# Reading an Antibody Interface with a PH Domain-Containing Protein

The target is a PH domain-containing protein, or possibly one domain of it: MQIYDHDSPEAIAFKNNSIELDNWIEHLNYIEKEIVNLLNLGNSELLKVFESKNVIEKLAREKEKNVATIDAFLKYKEGLPKAAECEDVDCDMFYVTEHEKFRKTYLAHLKSYREVKEEYFGMLSK

The starting binder is an antibody Fv: VH: QVQLVQSGAEVKKPGASVKVSCKAFGYNFTRSFIHWVRQAPGQGLEWVGWIFIALDTTRYAQKFQGRVTMTRDTSISTAYMELSRLRSDDTAVYYCARGRRKNGEYSVSWGQGTMVTVSS VL: DIQMTQSPSSVSASVGDRVTIACQASQYISNNLNWYQQRPGKAPQLLIYKASTLASGVPSRFSGSGSGTDFTLTINSLQPEDFATYYCQQIYTLSTTFGGGTKLEIK

Modelled complex:
Amino acid sequence: MQIYDHDSPEAIAFKNNSIELDNWIEHLNYIEKEIVNLLNLGNSELLKVFESKNVIEKLAREKEKNVATIDAFLKYKEGLPKAAECEDVDCDMFYVTEHEKFRKTYLAHLKSYREVKEEYFGMLSK
Amino acid sequence: QVQLVQSGAEVKKPGASVKVSCKAFGYNFTRSFIHWVRQAPGQGLEWVGWIFIALDTTRYAQKFQGRVTMTRDTSISTAYMELSRLRSDDTAVYYCARGRRKNGEYSVSWGQGTMVTVSS
Amino acid sequence: DIQMTQSPSSVSASVGDRVTIACQASQYISNNLNWYQQRPGKAPQLLIYKASTLASGVPSRFSGSGSGTDFTLTINSLQPEDFATYYCQQIYTLSTTFGGGTKLEIK
């Protein structure tokens, strides 16, 4: 999706949100691969380093949240072509409001995952 | 040529439900929001909620949460508002309305209104 | 939710008079304000949008002004057909709200 000089402020905002959403989905897919690798590494170390700690369980819960977040964001993305078709002023505000909700969800999930990841690596550095 | 035509007047007893229809003509129904606004006799306008037709997504005023349901049937270009557990202070004219932005110009189309009377 | 306060609740005026109606939002709404005219027994009709832009077909004797929280509808040289009730509406949020209305009566 490309922004042109002649785009209205509303079209620019819509296109920016669409680009941001694509970047979020790409990042969440990377996080999914990262969590899988950390779980695989932790399982090879689990019998020794993580045996008495619940950080592996926390990381598995973060994986579940990451999958759910990807699913929710993909459903949001599926609705965007219908937004481009709408002629009502309410459509612009609706999608701006929805996008802010997804931004908050994304940032909260990243914060949660970062905290668990810091705990995980903190154990490895001991 | 946008026109919204509503169903006829209704008389209901307290505790019942009412379902008002709003049929749209002259524009692409699926690409719009339909708002519902009511007006009690001698009173001002009160927003009830909206439905975004394309996504079947709704928002209701807090006062009506749990009692109102807005739906649509795209095959007949018709939106519906159902209000349950009616009480006498729900007596009002119920309007559907649609706002349109085209080339920076706003216009609003209103249905003719549906009188709902709730009496024992 | 954003509260919209209109004043006065009613006004009595003669044909030819200049009438001013106020609308105040409980928080900032930029210029996202509509004005409606409602004649008895009829649905409302859009007069003004974006605080100051006349809707199509609205006579130039109507004007709107304001931004932020304080808004005004002015009718210059009042005509017999202008005796009606006037409402403001904020559309800054998806949970739109109306003012309480101002009834303009013939003196």

Binder residues carry H: for the heavy chain or L: for the light chain, and target residues have no prefix. Numbering runs sequentially along each chain.

The site is an acidic loop, C86 to V89, and its flanking helices. E85, E87, D88 and D90 face the first and third heavy-chain binding loops, CDR-H1 and CDR-H3. Nearby, the ring of F94 meets H:F33, several CDR-H2 residues and L:L94.

All structures and binding effects here are computed predictions, not measurements. Each mutant is made from and compared with the template, the best design so far.

## 1. What does H:R31K/H:F33K/H:Y106L do to the starting design?

This mutant is expected to be a weaker binder, so the starting design remains the template. In the template's CDR-H1, H:R31 touches E85 and H:F33 lies against D90, C91 and F94, while H:Y106 in CDR-H3 meets V89. Replacing a well-packed ring with charged lysine is plausibly costly, but the mutant cannot be placed reliably on the target, and no single substitution can be blamed.

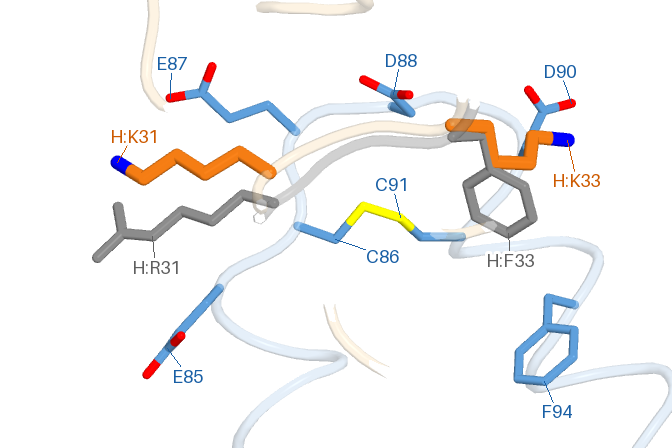
H:R31K/H:F33K is laid onto the template's pose near E85, D90 and F94, with old side chains gray, new ones orange and target residues blue. These views use one predicted model apiece and draw its polar contacts as dashes; the text goes by what most predictions agree on, which may be fewer bonds.

## 2. What happens when H:G99R adds a side chain to CDR-H3?

The result is expected to be a stronger binder and becomes the template. Glycine only grazes D88, whereas arginine forms a salt bridge with D90 and a backbone hydrogen bond with V89. The gain probably comes from putting positive charge at a nearly unused position facing acidic residues.

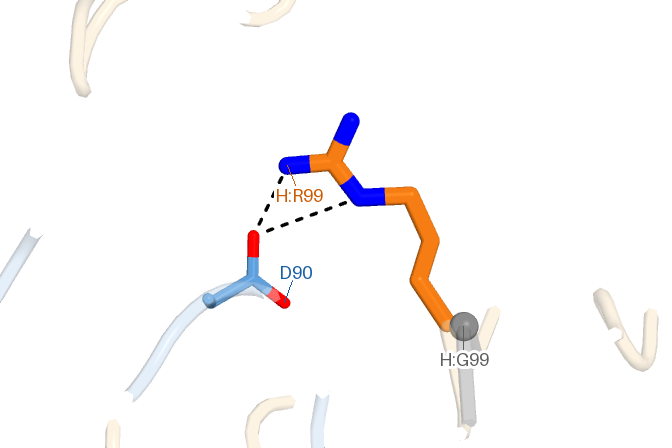
H:G99R is shown with D90.

## 3. How does H:F52M fare in CDR-H2?

Predicted binding is about the same, and the template stays. Phenylalanine contacts C86, F94 and Y95; methionine keeps F94 and trades the others for A83, while H:L55 picks up G79. A flexible hydrophobic side chain apparently serves this surface about as well as a ring.

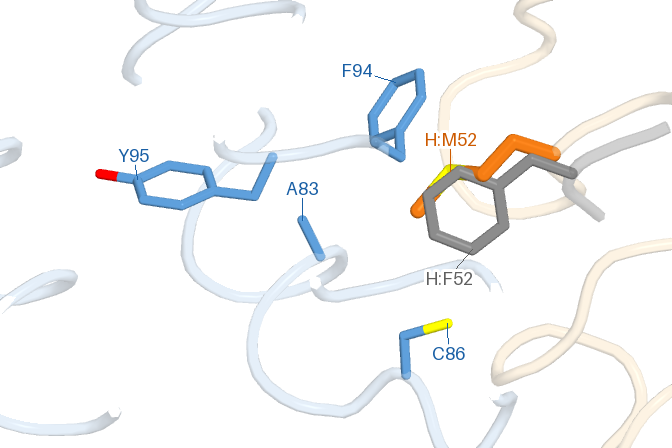
H:F52M appears among A83, C86, F94 and Y95.

## 4. What should we expect from H:R31N/H:R100H?

This mutant is expected to be a comparable binder and is not carried forward. In CDR-H1, asparagine gives up arginine's salt bridge with E85 and backbone bond with E87, but hydrogen-bonds to the K82 backbone. In CDR-H3, histidine rests on D88, where arginine only skims the loop. With some aromatic packing on C86 and F94 also lost, the gains and losses may cancel.

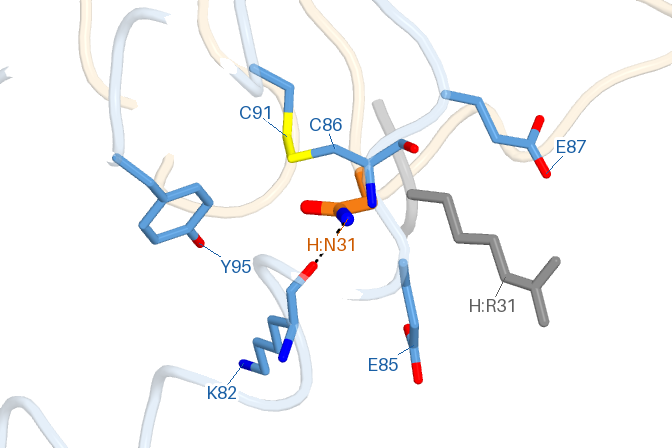
H:R31N is shown near K82, E85 and E87.

## 5. Where does H:F33L/H:R99N/H:R101Y lead?

A weaker binder is expected, and the template is kept. The substitutions remove the CDR-H1 ring that covers C86, D90, C91 and F94, along with the CDR-H3 charges paired with D90 and D92. Either kind of loss could matter, but without a dependable model of the complex, the new contacts are unknown.

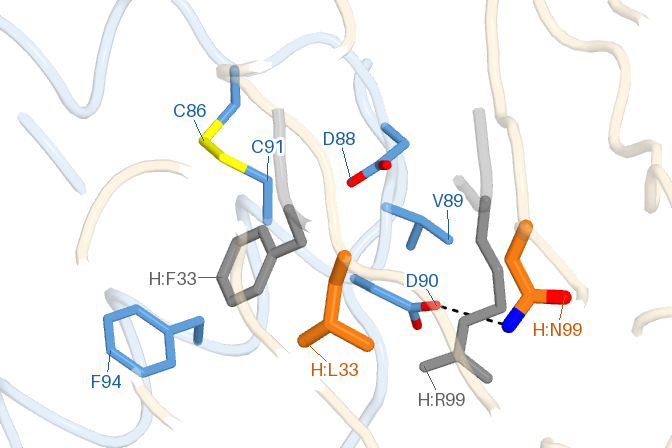
H:F33L/H:R99N is drawn with C86, D88, D90 and F94.

## 6. And H:W50I/H:R99G/H:R100H?

It too is expected to be a weaker binder and is set aside. In the template, H:W50 of CDR-H2 leans on F94, H:R99 pairs with D90, and H:R100 makes little contact. Returning to glycine undoes the second mutant's substitution, which makes it a reasonable suspect. The smaller residue at H:50 may also contribute, since how this mutant sits is unresolved.

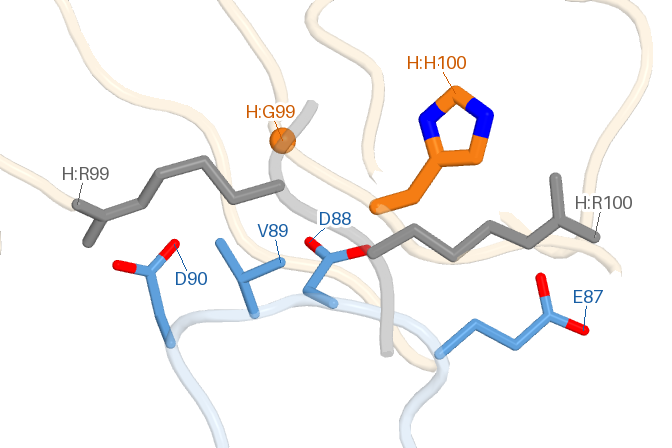
H:R99G/H:R100H is shown beside E87, D88, V89 and D90.

## 7. What comes of shrinking a CDR-H3 side chain with H:Y106V?

Expected binding hardly moves, so the template retains tyrosine. Both residues touch V89, and in the mutant H:R99 does too. This small hydrophobic contact seems not to require an aromatic ring.

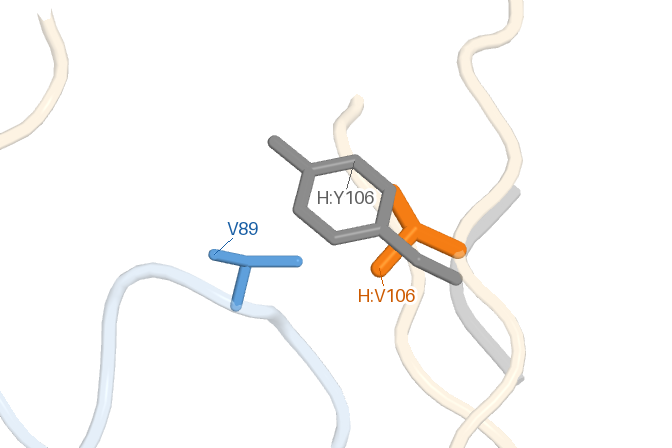
H:Y106V appears next to V89.

## 8. How do two serines, H:R31S/H:T57S, compare?

Together they are expected to give a stronger binder, which becomes the template. H:S31 gives up arginine's salt bridge with E85 and backbone bond with E87, but still touches E85 and hydrogen-bonds to the K82 backbone. Its neighbors join in: H:N28 bonds to E85, and H:T30 settles against K82.

In CDR-H2, H:S57 keeps threonine's F94 contact and adds a hydrogen bond to E98. The new contacts appear to outweigh the losses, which include a salt bridge from H:R98 to E87, though neither serine can be credited alone.

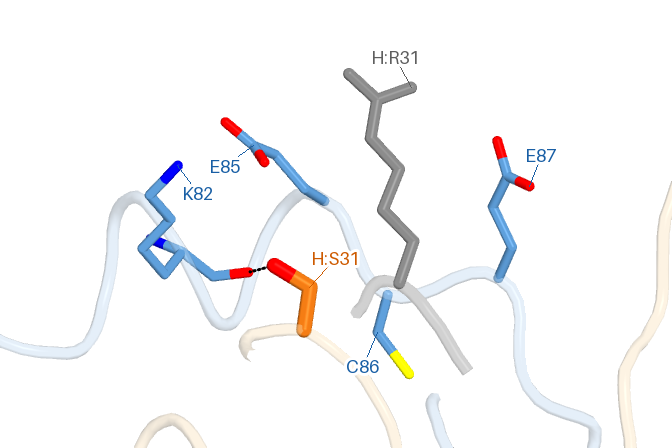
H:R31S is shown with K82, E85, C86 and E87.

## 9. What is the effect of H:H35Y/H:R101K/H:V108T?

This mutant is expected to be a stronger binder, and all three substitutions enter the template. In CDR-H1, H:H35 hydrogen-bonds only to D90, while the longer tyrosine bonds to both D88 and D90. H:R99 also gains a salt bridge with D88 as H:R98 loses one.

In CDR-H3, H:K101 preserves the backbone bond with E87 and the packing on V89, but drops the salt bridge with D92. Neither residue at H:108 touches the target consistently. The reorganized bonding around D88 is a plausible source of the gain, although the substitutions are not tested separately.

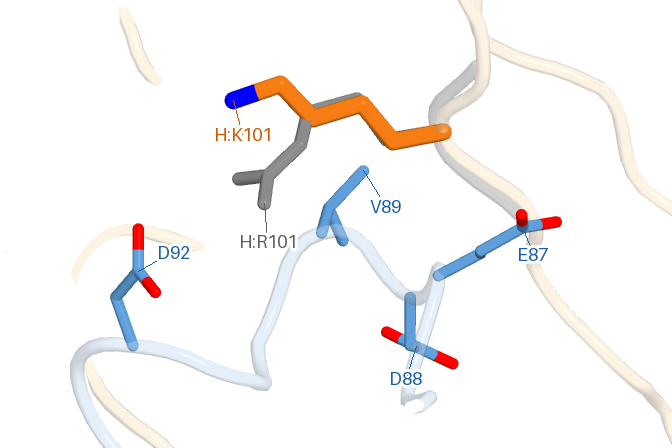
H:R101K is drawn with E87, D88, V89 and D92.

## 10. How does CDR-H2 respond to H:L55H/H:S57N?

A much weaker binder is expected, leaving the template unchanged. Leucine spans Y76, G79, A83 and F94; histidine loses Y76 and A83, though it hydrogen-bonds to Y95. Asparagine stays on F94 but lacks serine's bond to E98. CDR-H1 also loses contacts with K82 and E85. One new polar bond at H:55 seems poor compensation for these scattered losses.

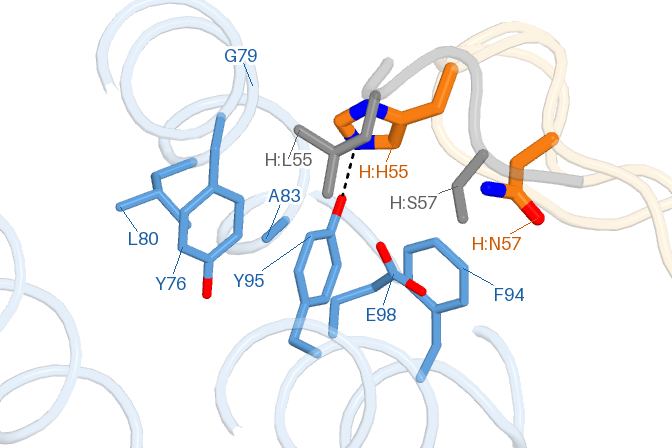
H:L55H/H:S57N appears with Y76, A83, F94, Y95 and E98.

## 11. What if H:S31D puts an acid in CDR-H1?

The mutant is expected to be a far weaker binder, so serine stays. Aspartate touches K82 and E85 without serine's hydrogen bonds to either, and its negative charge probably repels E85. The neighboring contacts, H:N28 with E85 and H:T30 with K82, disappear as well.

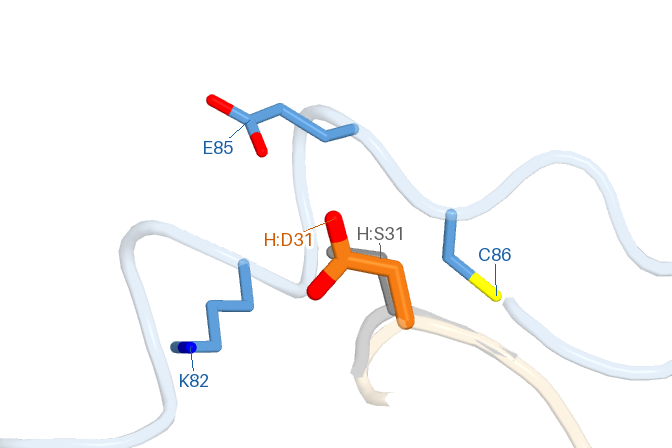
H:S31D is shown beside K82, E85 and C86.

## 12. What about a ring there, with H:S31Y?

Tyrosine is expected to make a weaker binder and is not adopted. It spreads across L80, P81, E85 and C86, but serine's hydrogen bonds and the same two neighboring contacts are gone. The added packing may explain why the predicted penalty is smaller than for aspartate.

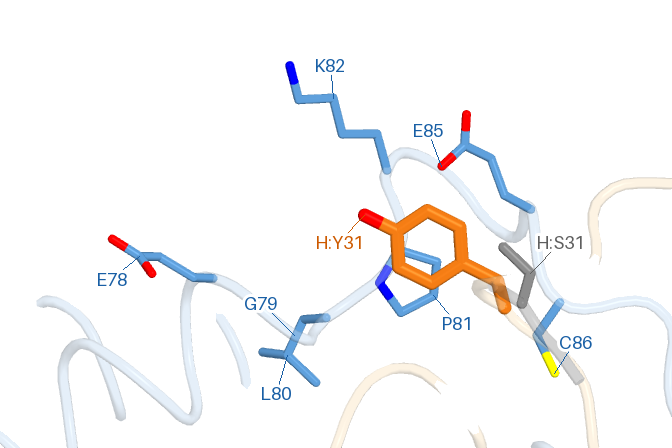
H:S31Y is drawn with L80, P81, E85 and C86.

## 13. How does a positive charge, H:S31K, fare?

Here a much weaker binder is expected, and the template holds. Lysine forms a salt bridge and a backbone bond with E87 in place of serine's bonds to K82 and E85. H:N28 and H:T30 again lose their contacts, and H:R99 loses its bridge to D88. Complementary charge apparently cannot repay that disruption.

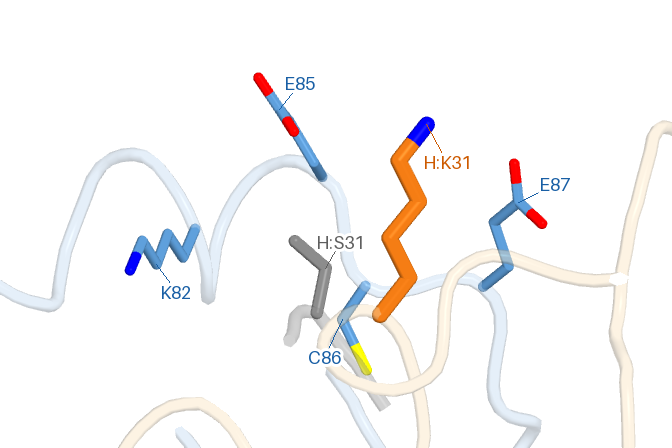
H:S31K appears near K82, E85 and E87.

## 14. What does the extra methyl group of H:S31T do?

This mutant is expected to be a far weaker binder and is dropped. Threonine still touches K82 and E85, yet despite its hydroxyl it makes neither of serine's hydrogen bonds, and the H:N28 and H:T30 contacts vanish. Its branch may disturb the loop's close fit. Size alone cannot be the explanation, since bulky tyrosine costs less.

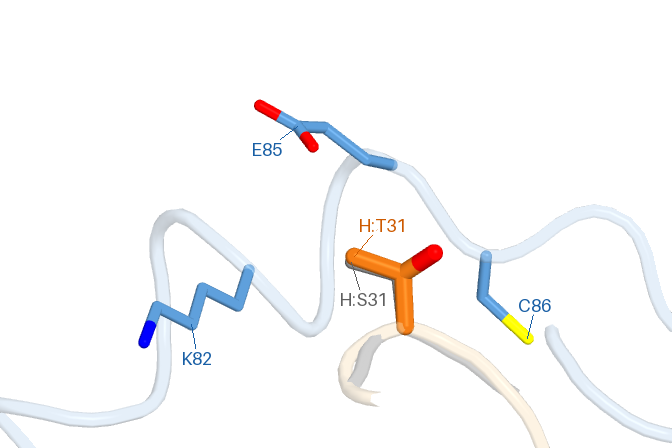
H:S31T is shown with K82, E85 and C86.

## 15. What follows from H:Y35H/H:L55F?

The pair is expected to yield a much weaker binder, so the template stands. Phenylalanine touches the same residues as leucine in CDR-H2. Histidine in CDR-H1 keeps the D90 bond but loses D88, while the links from H:R99 to D88 and H:S57 to E98 also break. This fits a role for H:Y35 in organizing the acidic loop's contacts, although crowding at H:55 could contribute.

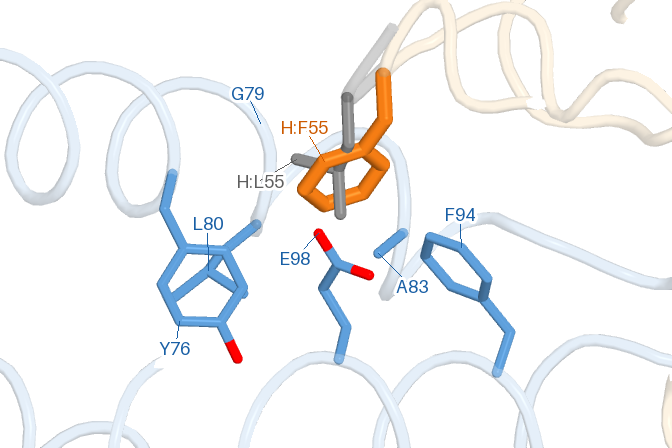
H:L55F is drawn with Y76, G79, A83, F94 and E98.

## What does this target want from a binder?

The best design is the ninth mutant, which differs from the start by H:R31S/H:H35Y/H:T57S/H:G99R/H:R101K/H:V108T. It is expected to be a far stronger binder than the starting Fv, with moderate confidence in its modelled interface.

Its sequence is: VH: QVQLVQSGAEVKKPGASVKVSCKAFGYNFTSSFIYWVRQAPGQGLEWVGWIFIALDSTRYAQKFQGRVTMTRDTSISTAYMELSRLRSDDTAVYYCARRRKKNGEYSTSWGQGTMVTVSS VL: DIQMTQSPSSVSASVGDRVTIACQASQYISNNLNWYQQRPGKAPQLLIYKASTLASGVPSRFSGSGSGTDFTLTINSLQPEDFATYYCQQIYTLSTTFGGGTKLEIK

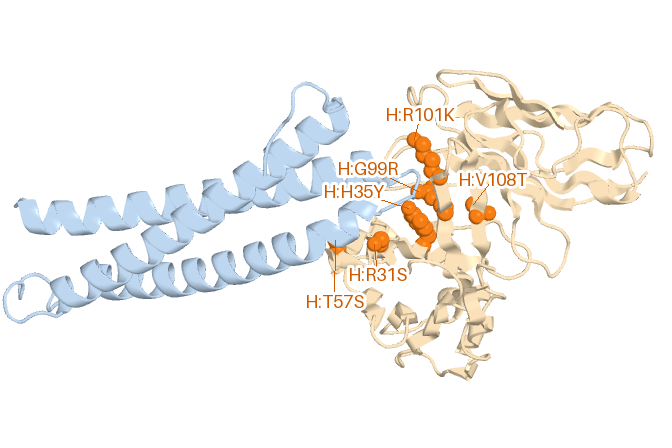
The whole final complex shows the target in pale blue and the binder in pale orange, with side chains that differ from the start as orange spheres.

At D88 and D90, the predictions favor positive charge and hydrogen-bond donors: arginine at H:99, whose benefit is isolated, and tyrosine at H:35, supported only in combinations. Beside K82 and E85, they favor serine at H:31, whose small hydroxyl-bearing side chain seems to let H:N28 and H:T30 engage too.

Around F94, they favor a hydrophobic cradle of H:F33, H:W50, H:F52, H:L55 and L:L94, with H:S57 bonding to E98 at its edge. Methionine at H:52 appears tolerated, as does valine at H:106 against V89.

The predictions argue against aspartate, lysine, threonine or tyrosine at H:31. Less directly, they discourage removing the rings at H:33 and H:50 or replacing H:L55 with histidine or phenylalanine. Above all, they favor preserving a connected set of contacts over adding one that disturbs its neighbors.